User: The target is an EVE domain-containing protein from Alphaproteobacteria.

Target sequence: MNYWLMKSEPDAFSYDDLVEKGRAEWDGVRNHAAQGHMRAMRKGDLSIFYHSNIGVEAVGIMEIVGEAAPDSTDETGKWIAVHVAPKEKFEKPVTLKTMKADPKLADMAMIRQSRLSVSPLTAAEFRHIVDLSKG

Starting minibinder: QKELSERIIKFAEEFAKKYPEIVAYGVYFPELGLLEVSVESLEEPPNEEKLKNKAKELKEKIEKEFGVKVEMAPDDKGMFSLRVDYNQ

The two are predicted to dock like this:
Amino acid sequence: MNYWLMKSEPDAFSYDDLVEKGRAEWDGVRNHAAQGHMRAMRKGDLSIFYHSNIGVEAVGIMEIVGEAAPDSTDETGKWIAVHVAPKEKFEKPVTLKTMKADPKLADMAMIRQSRLSVSPLTAAEFRHIVDLSKG
Amino acid sequence: QKELSERIIKFAEEFAKKYPEIVAYGVYFPELGLLEVSVESLEEPPNEEKLKNKAKELKEKIEKEFGVKVEMAPDDKGMFSLRVDYNQ
Repeated sequence: MNYWLMKSEPDAFSYDDLVEKGRAEWDGVRNHAAQGHMRAMRKGDLSIFYHSNIGVEAVGIMEIVGEAAPDSTDETGKWIAVHVAPKEKFEKPVTLKTMKADPKLADMAMIRQSRLSVSPLTAAEFRHIVDLSKG
Repeated sequence: QKELSERIIKFAEEFAKKYPEIVAYGVYFPELGLLEVSVESLEEPPNEEKLKNKAKELKEKIEKEFGVKVEMAPDDKGMFSLRVDYNQ
């Protein structure tokens, strides 16, 4: 099982929107490194849902429920998307400020590769983010 | 291909350390036979022309050092992709 972090602007697509739909295509990703990470995702993998630009915080867990397939919004056939489903909304969102200040999270890919919208997490990093959300 | 990709990634990281305005990182995708190296601007807003020039310099150095073909393309705002396709 692998763990991920995926960014979405909440004005465009929030965690609450994902909960309402029950399942969504993670479409519109047009970055080569992010695409490579998405091609590595497998059903049952877990991802942090991260709200970017507004809020700037991890807000929940989602599950990969559909592996890489053609992105429905891509007319070129070049890009892929995965499908996700909500798993757990955090009671306490975990802010970027908190994550940057935490020595267990300070070197995580999302912080060091700040423009990348899809990045891997170690199991320890994922578990720690979840622990902070409870607390 | 894995060992070569790891050497290229390390080379790109060392190149980028010389320049405080960028970072470079890479991922090897074995199922695709593909190495993806990203060059990301740390400037806000990014200087796209300066970033492009650094990405091009890195591309040329990788090609010379490792004897591989590197495809360069703009990526997201403030990013360039350097791609090595081992199936070509």

All structures and outcomes here come from computation, not from experiment.

The first step is D76E, on binder strand 3, where Asp76 touches and hydrogen-bonds to target Asn31. Does this variant hold on to the target more tightly?

Model: Seemingly yes, by prediction, so D76E enters the baseline. Glu76 rests against target Asn31 without the hydrogen bond. The longer side chain may place its charge more comfortably, but the contacts don't explain the gain.

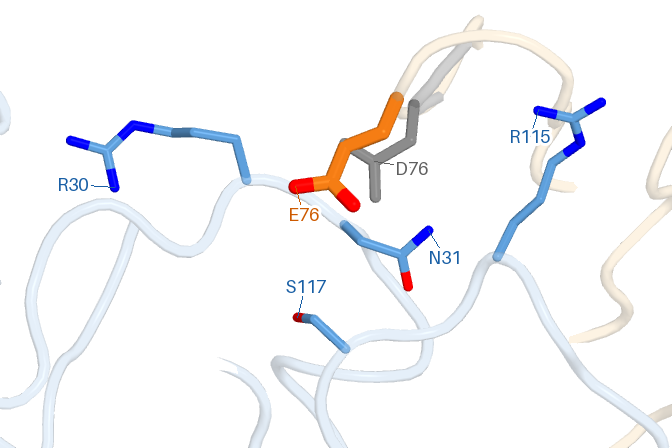
D76E near target Arg30, Asn31 and Arg115, with the old side chain gray, the new one orange and target residues blue. Throughout, dashed lines are the polar contacts of just the one model drawn; some don't hold up in repeat predictions, and the text doesn't count them.

User: Binder Ser38, on strand 2, only grazes target Ala33. Might the S38L variant be expected to bind more poorly?

Model: Yes, far poorer binding is expected, and the baseline stays. No reliable bound arrangement emerges, possibly because leucine needs more room than this spot offers.

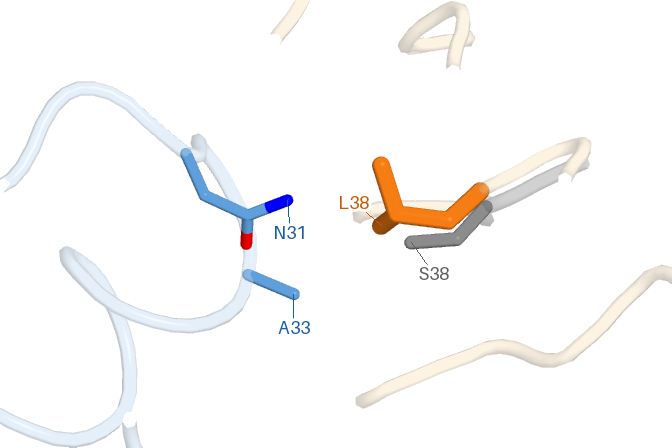
S38L beside target Asn31 and Ala33.

User: Binder Tyr25, on strand 1, lies against target Gln113. How would Y25W change engagement with the target?

Model: It strengthens predicted engagement and joins the baseline. Trp25 touches target Ala33 and Leu116 as well as Gln113. This partly nonpolar patch may prefer an aromatic ring without tyrosine's hydroxyl.

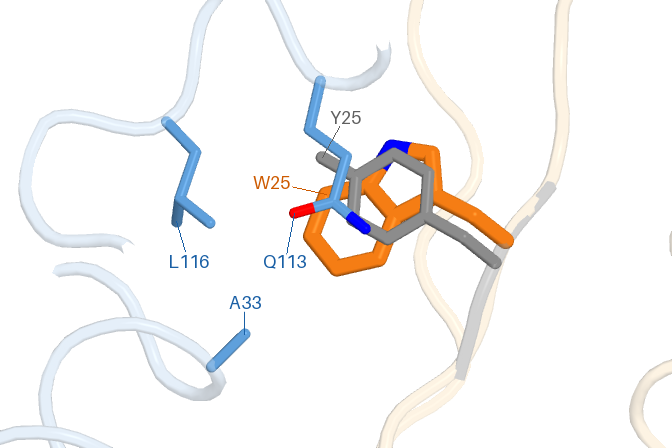
Y25W among target Ala33, Gln113 and Leu116.

User: Binder Ser41, on strand 2, hydrogen-bonds through its backbone to target Arg115. Suppose S41Y were present. Would this become a poorer binder?

Model: Yes, a poorer one in the model, so serine stays. Tyr41 makes the same backbone bond, suggesting that the ring adds bulk without finding a partner.

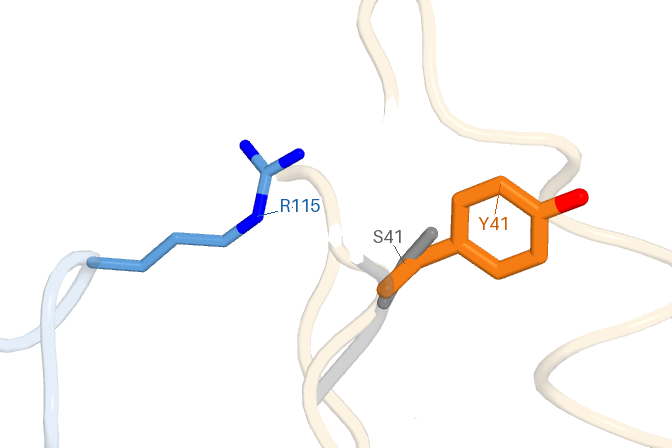
S41Y next to target Arg115.

User: Gly78, in a binder loop, brushes target Arg115. Is the G78S variant a stronger binder?

Model: No, it's predicted to be much weaker, and glycine stays. Ser78 touches and hydrogen-bonds to target Arg115. Binder Glu40 gains a salt bridge to that arginine but loses its bonds to the side chain and backbone of target Ser114, so serine may disturb the surrounding polar network.

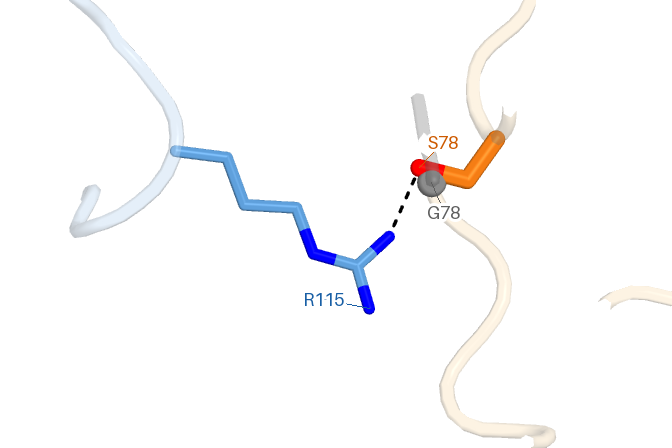
G78S beside target Arg115.

User: The next step combines S41Q, P46Q, D75F and G78Q. Binder Ser41 bonds to target Arg115, which loop residues Pro46 and Gly78 skim. Binder Asp75, on strand 3, hydrogen-bonds to target Asn31 and His32. Give a verdict: tighter, looser, or same binding?

Model: Far looser, as computed, and the baseline stands. The model finds no trustworthy complex. Phenylalanine cannot make Asp75's hydrogen bonds, a plausible cost, though no single change can be blamed.

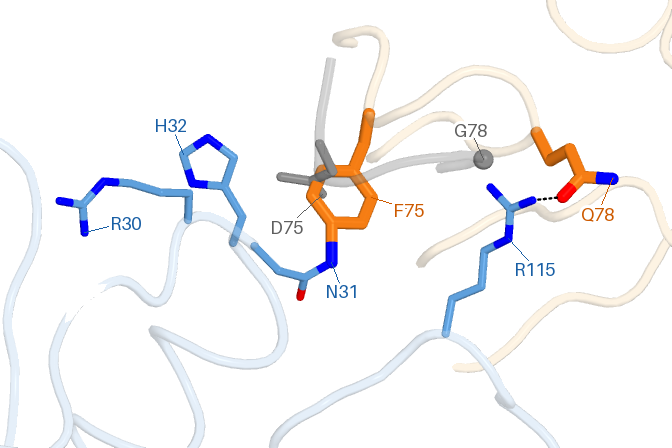
D75F and G78Q near target Asn31, His32 and Arg115.

User: Now take F29R, E36Y, D75E and E76R. Binder Phe29, on strand 1, covers target Gly36 and His37, while binder Glu36, on strand 2, meets target His32 and Ala33. Binder Asp75 bonds to target Asn31 and His32, and binder Glu76 touches that asparagine. Does this variant hold on more tightly?

Model: Seemingly not; its predicted grip loosens greatly, and nothing is kept. With no dependable placement of the binder, the cause is unclear. Both nonpolar packing and hydrogen-bond geometry could suffer.

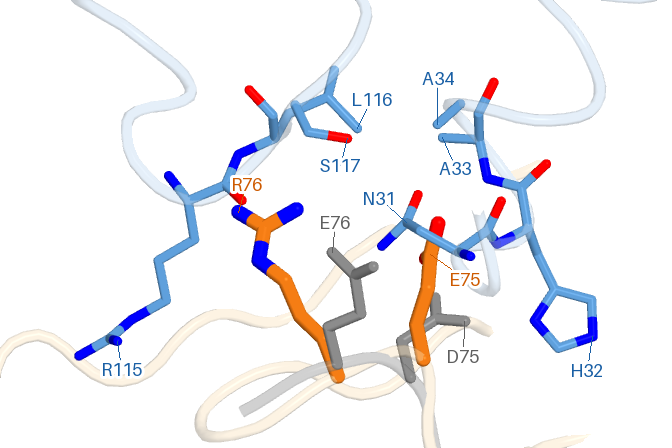
D75E and E76R, laid onto the earlier design's pose, near target Asn31, His32 and Arg115.

User: F29I alone replaces the binder ring lying on target Gly36 and His37. Might this variant be expected to bind more poorly?

Model: Yes, much poorer binding is expected, so Phe29 remains. Ile29 keeps target Gly36 but misses His37, and binder Asp75 loses contacts with target His32. A short, branched side chain probably cannot cover this target helix as a flat ring does.

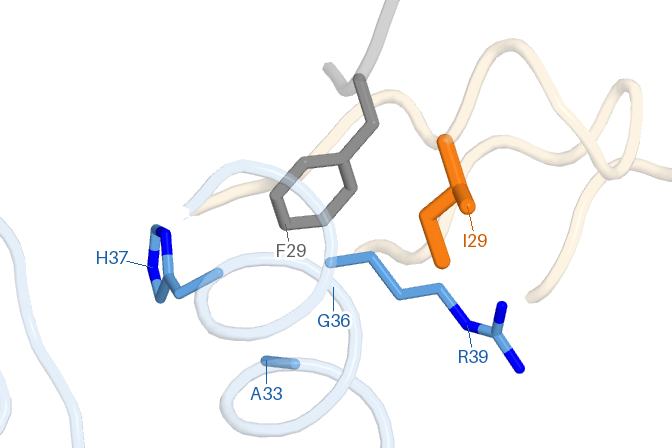
F29I facing target Ala33, Gly36 and His37.

User: Consider V23N, E36V, E76D and R83L. Binder Val23, on strand 1, has no stable contact. Binder Glu36 meets target His32 and Ala33, binder Glu76 touches target Asn31, and binder Arg83, on strand 4, grazes target His32. How would this set change engagement?

Model: It strengthens modelled engagement, and all four enter the baseline. Asn23 hydrogen-bonds to the backbone of target Arg112. Val36 keeps both contacts, Leu83 settles against target His32, and the restored Asp76 only skims target Arg30 and Asn31. The new bond and a less charged cover for the histidine may help, but the credit cannot be divided.

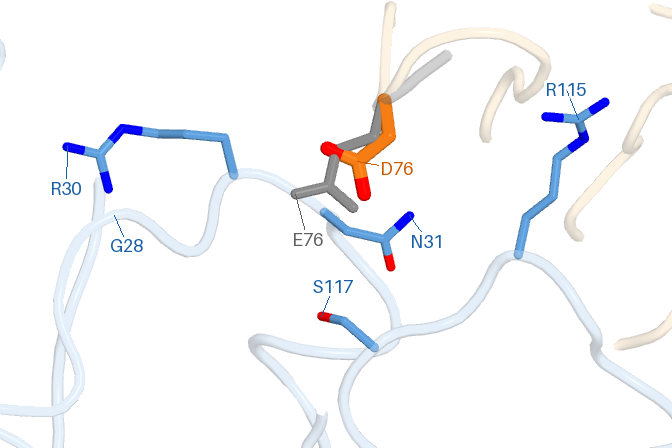
E76D near target Arg30, Asn31 and Arg115.

User: Binder loop residue Leu32 touches target Arg39, and binder Val36 meets target His32 and Ala33. Binder Glu40, on strand 2, bonds to target Ser114 and the Arg115 backbone, and binder Asp75 to target Asn31 and His32. Suppose L32K, V36I, E40D and D75R were present. Would this become a poorer binder?

Model: Yes, a far poorer one by prediction, so the baseline holds. Lys32 sits by the like-charged target Arg39, and Ile36 keeps valine's contacts. The shorter Asp40 loses its hydrogen bonds. Arg75 spreads onto target Arg30 and Trp79, still bonding to the His32 side chain but not to its backbone or to Asn31. These lost bonds are plausible causes, though none is isolated.

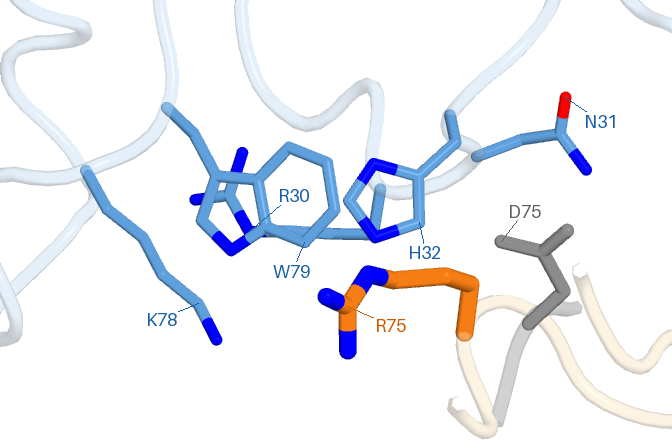
D75R among target Arg30, Asn31, His32 and Trp79.

User: Next come E31D, P46W, M79Q and L83S. Binder loop residue Glu31 forms a salt bridge with target Arg42, and binder Pro46 brushes target Arg115. On strand 4, binder Met79 and Leu83 touch target Arg115 and His32, respectively. Is this variant a stronger binder?

Model: No, it's predicted to bind about as well, and isn't adopted. Asp31 and Ser83 lose their partners. Trp46 and Gln79 lean on target Arg115, with Gln79 bonding to its backbone and to target Asn31, while binder Lys77 pairs with target Glu9. Gains and losses may cancel.

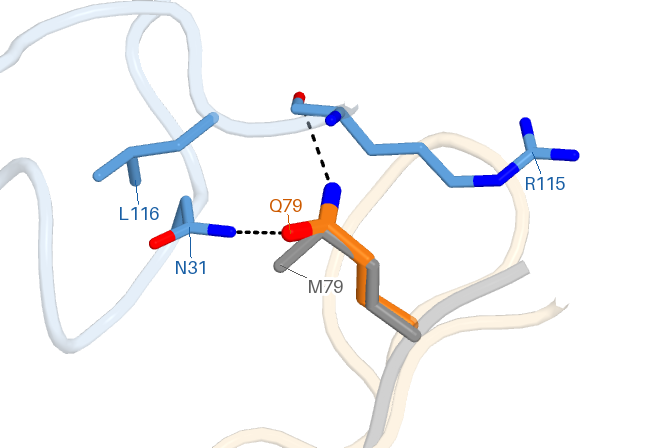
M79Q near target Asn31, Arg115 and Leu116.

User: Binder Glu40 bonds to target Ser114 and Arg115, and binder Asp75 to target Asn31 and His32. In a binder loop, the Glu43 backbone and the Glu44 charge also hold that arginine. Give a verdict on E40P, E43F, E44K and D75G: tighter, looser, or same?

Model: Much looser in the prediction, so none is kept. Pro40 touches target Ser114 and Arg115 without hydrogen bonds, while Phe43, Lys44 and Gly75 hardly reach the target. Removing so many acidic groups probably suits this arginine-rich surface badly.

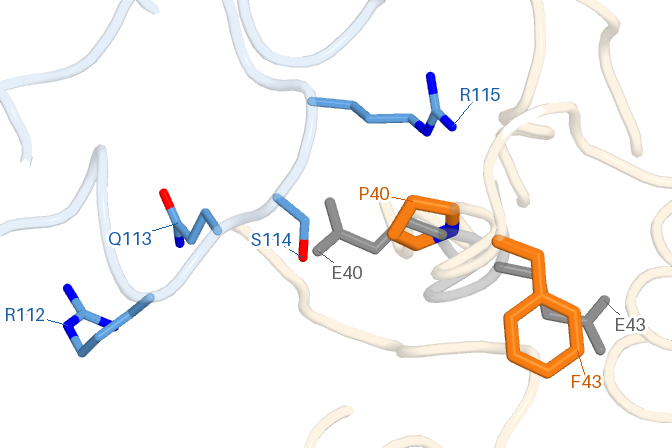
E40P and E43F by target Gln113, Ser114 and Arg115.

User: Binder Phe29 now spans target Ala33, Gly36 and His37. Does the F29L variant hold on more tightly?

Model: Seemingly not; its computed grip loosens sharply, and Phe29 stays. Leu29 reaches only target Gly36. As with isoleucine, being hydrophobic appears insufficient without the ring's breadth.

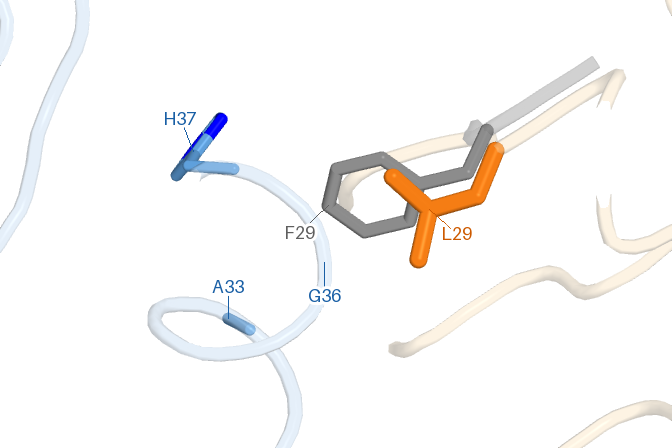
F29L facing target Ala33, Gly36 and His37.

User: Take F15Y, E31L, N53E and Y86F. Binder Glu31 pairs with target Arg42, while the binder's helical Phe15 and Asn53 and loop Tyr86 make no lasting target contact. Might this variant be expected to bind more poorly?

Model: No; predicted binding is similar, and the baseline is unchanged. Leu31 merely grazes target Arg42, and the others still lack partners. The salt bridge looks dispensable.

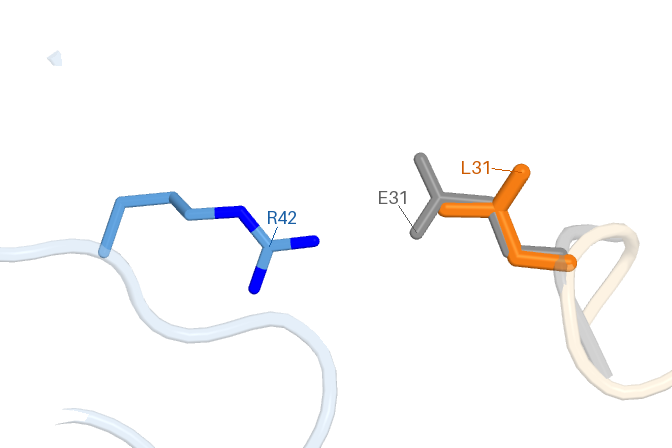
E31L beside target Arg42.

User: Binder Glu44 forms a salt bridge with target Arg115. How would E44W change engagement?

Model: It weakens predicted engagement, so glutamate stays. Trp44 lies against the arginine, but that packing apparently cannot replace an opposite charge.

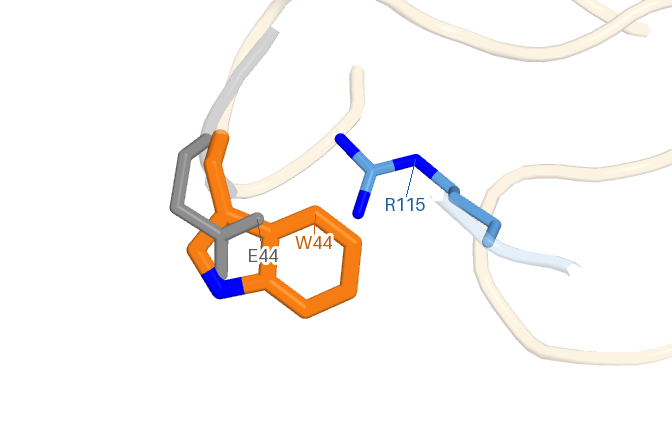
E44W beside target Arg115.

User: Binder Met79 rests on target Arg115. Suppose M79I were present. Would this become a poorer binder?

Model: No, about as good as before in the model, and Met79 is retained. Ile79 touches the same arginine, suggesting that another medium-sized nonpolar side chain can serve.

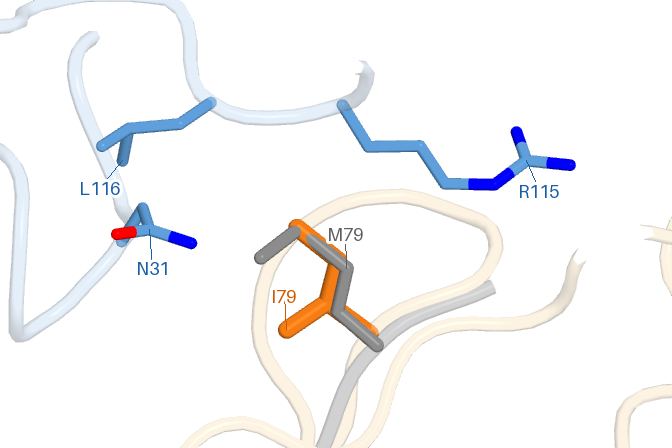
M79I near target Asn31, Arg115 and Leu116.

User: M79Y puts a ring in place of that methionine against target Arg115. Is this variant a stronger binder?

Model: No, it's computed to be weaker, and is set aside. Tyr79 touches target Arg115 and Leu116 and bonds to the latter's backbone, while binder Asp76 gains bonds to target Arg30 and Asn31. These contacts don't explain the loss, though a rigid ring may fit awkwardly.

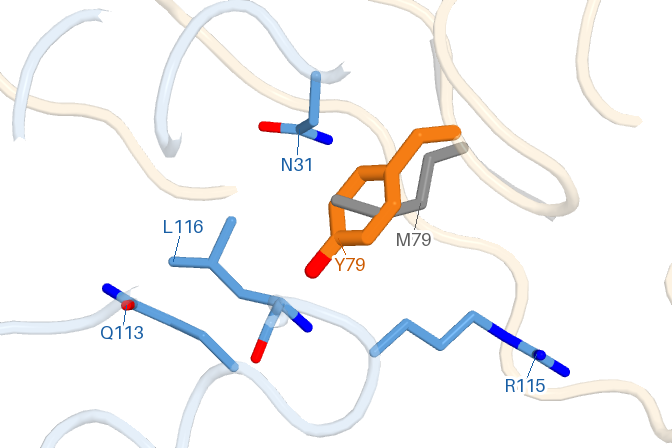
M79Y among target Asn31, Arg115 and Leu116.

User: Binder Trp25 covers target Ala33, Gln113 and Leu116. Give a verdict on W25F: tighter, looser, or same?

Model: About the same, as predicted, so Trp25 stays. Phe25 gives up target Ala33 but keeps Gln113 and Leu116, so a smaller ring lacking a hydroxyl seems sufficient.

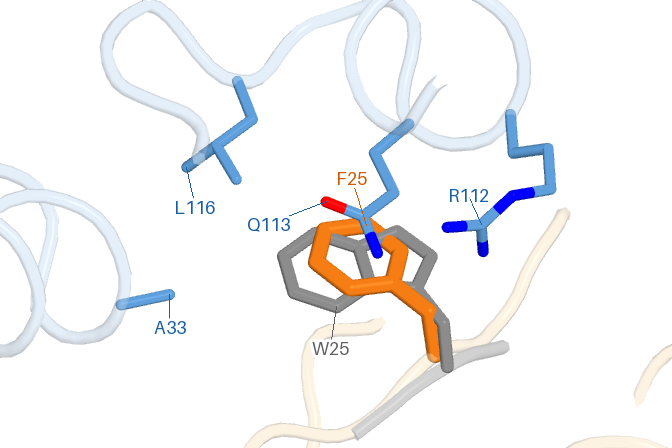
W25F among target Ala33, Gln113 and Leu116.

User: Binder Leu32 leans on target Arg39. Does the L32R variant hold on more tightly?

Model: Seemingly not; its modelled grip stays similar, and leucine remains. Arg32 still lies against target Arg39. Perhaps the flexible side chains and surrounding water soften the repulsion between their nearby charges.

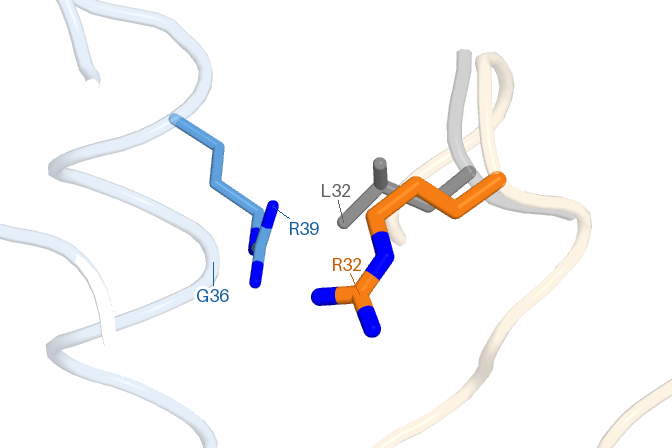
L32R near target Gly36 and Arg39.

User: Which design is best overall, and what does this target want?

Model: The baseline from the ninth step is best, and is predicted to bind far better than the start. It carries V23N, Y25W, E36V and R83L, with position 76 back at aspartate.

Its sequence: QKELSERIIKFAEEFAKKYPEINAWGVYFPELGLLVVSVESLEEPPNEEKLKNKAKELKEKIEKEFGVKVEMAPDDKGMFSLLVDYNQ

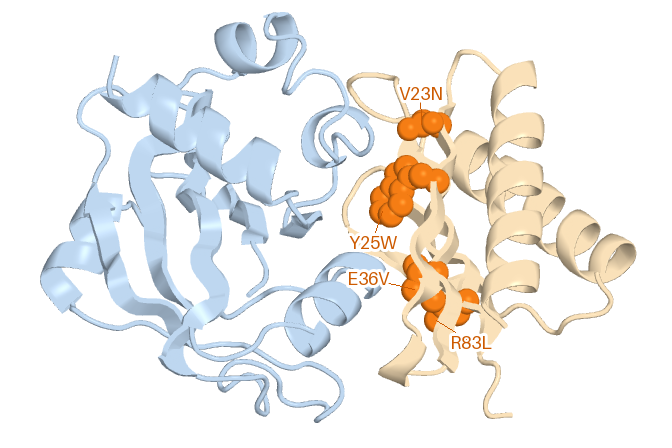
The whole final complex, with the target pale blue, the binder pale orange and side chains that differ from the start as orange spheres.

The predictions favor aromatic rings on binder strand 1: phenylalanine at 29, over target Ala33, Gly36 and His37, and tryptophan or phenylalanine at 25, against target Gln113 and Leu116. They also favor binder Glu44 opposite target Arg115.

Other preferences rest on combined changes. Binder Glu40 appears valuable for bonding to target Ser114 and Arg115, as does binder Asp75 for target Asn31 and His32. Binder Asn23, reaching the target Arg112 backbone, is favored as part of a set with nonpolar Val36 and Leu83 around target His32.

Binder positions 31 and 32 look tolerant, and 79 accepts methionine or isoleucine. The predictions argue against leucine or isoleucine at 29, tyrosine at 79, added bulk at Ser38, Ser41 or Gly78, and stripping away the acidic side chains that face target Arg115.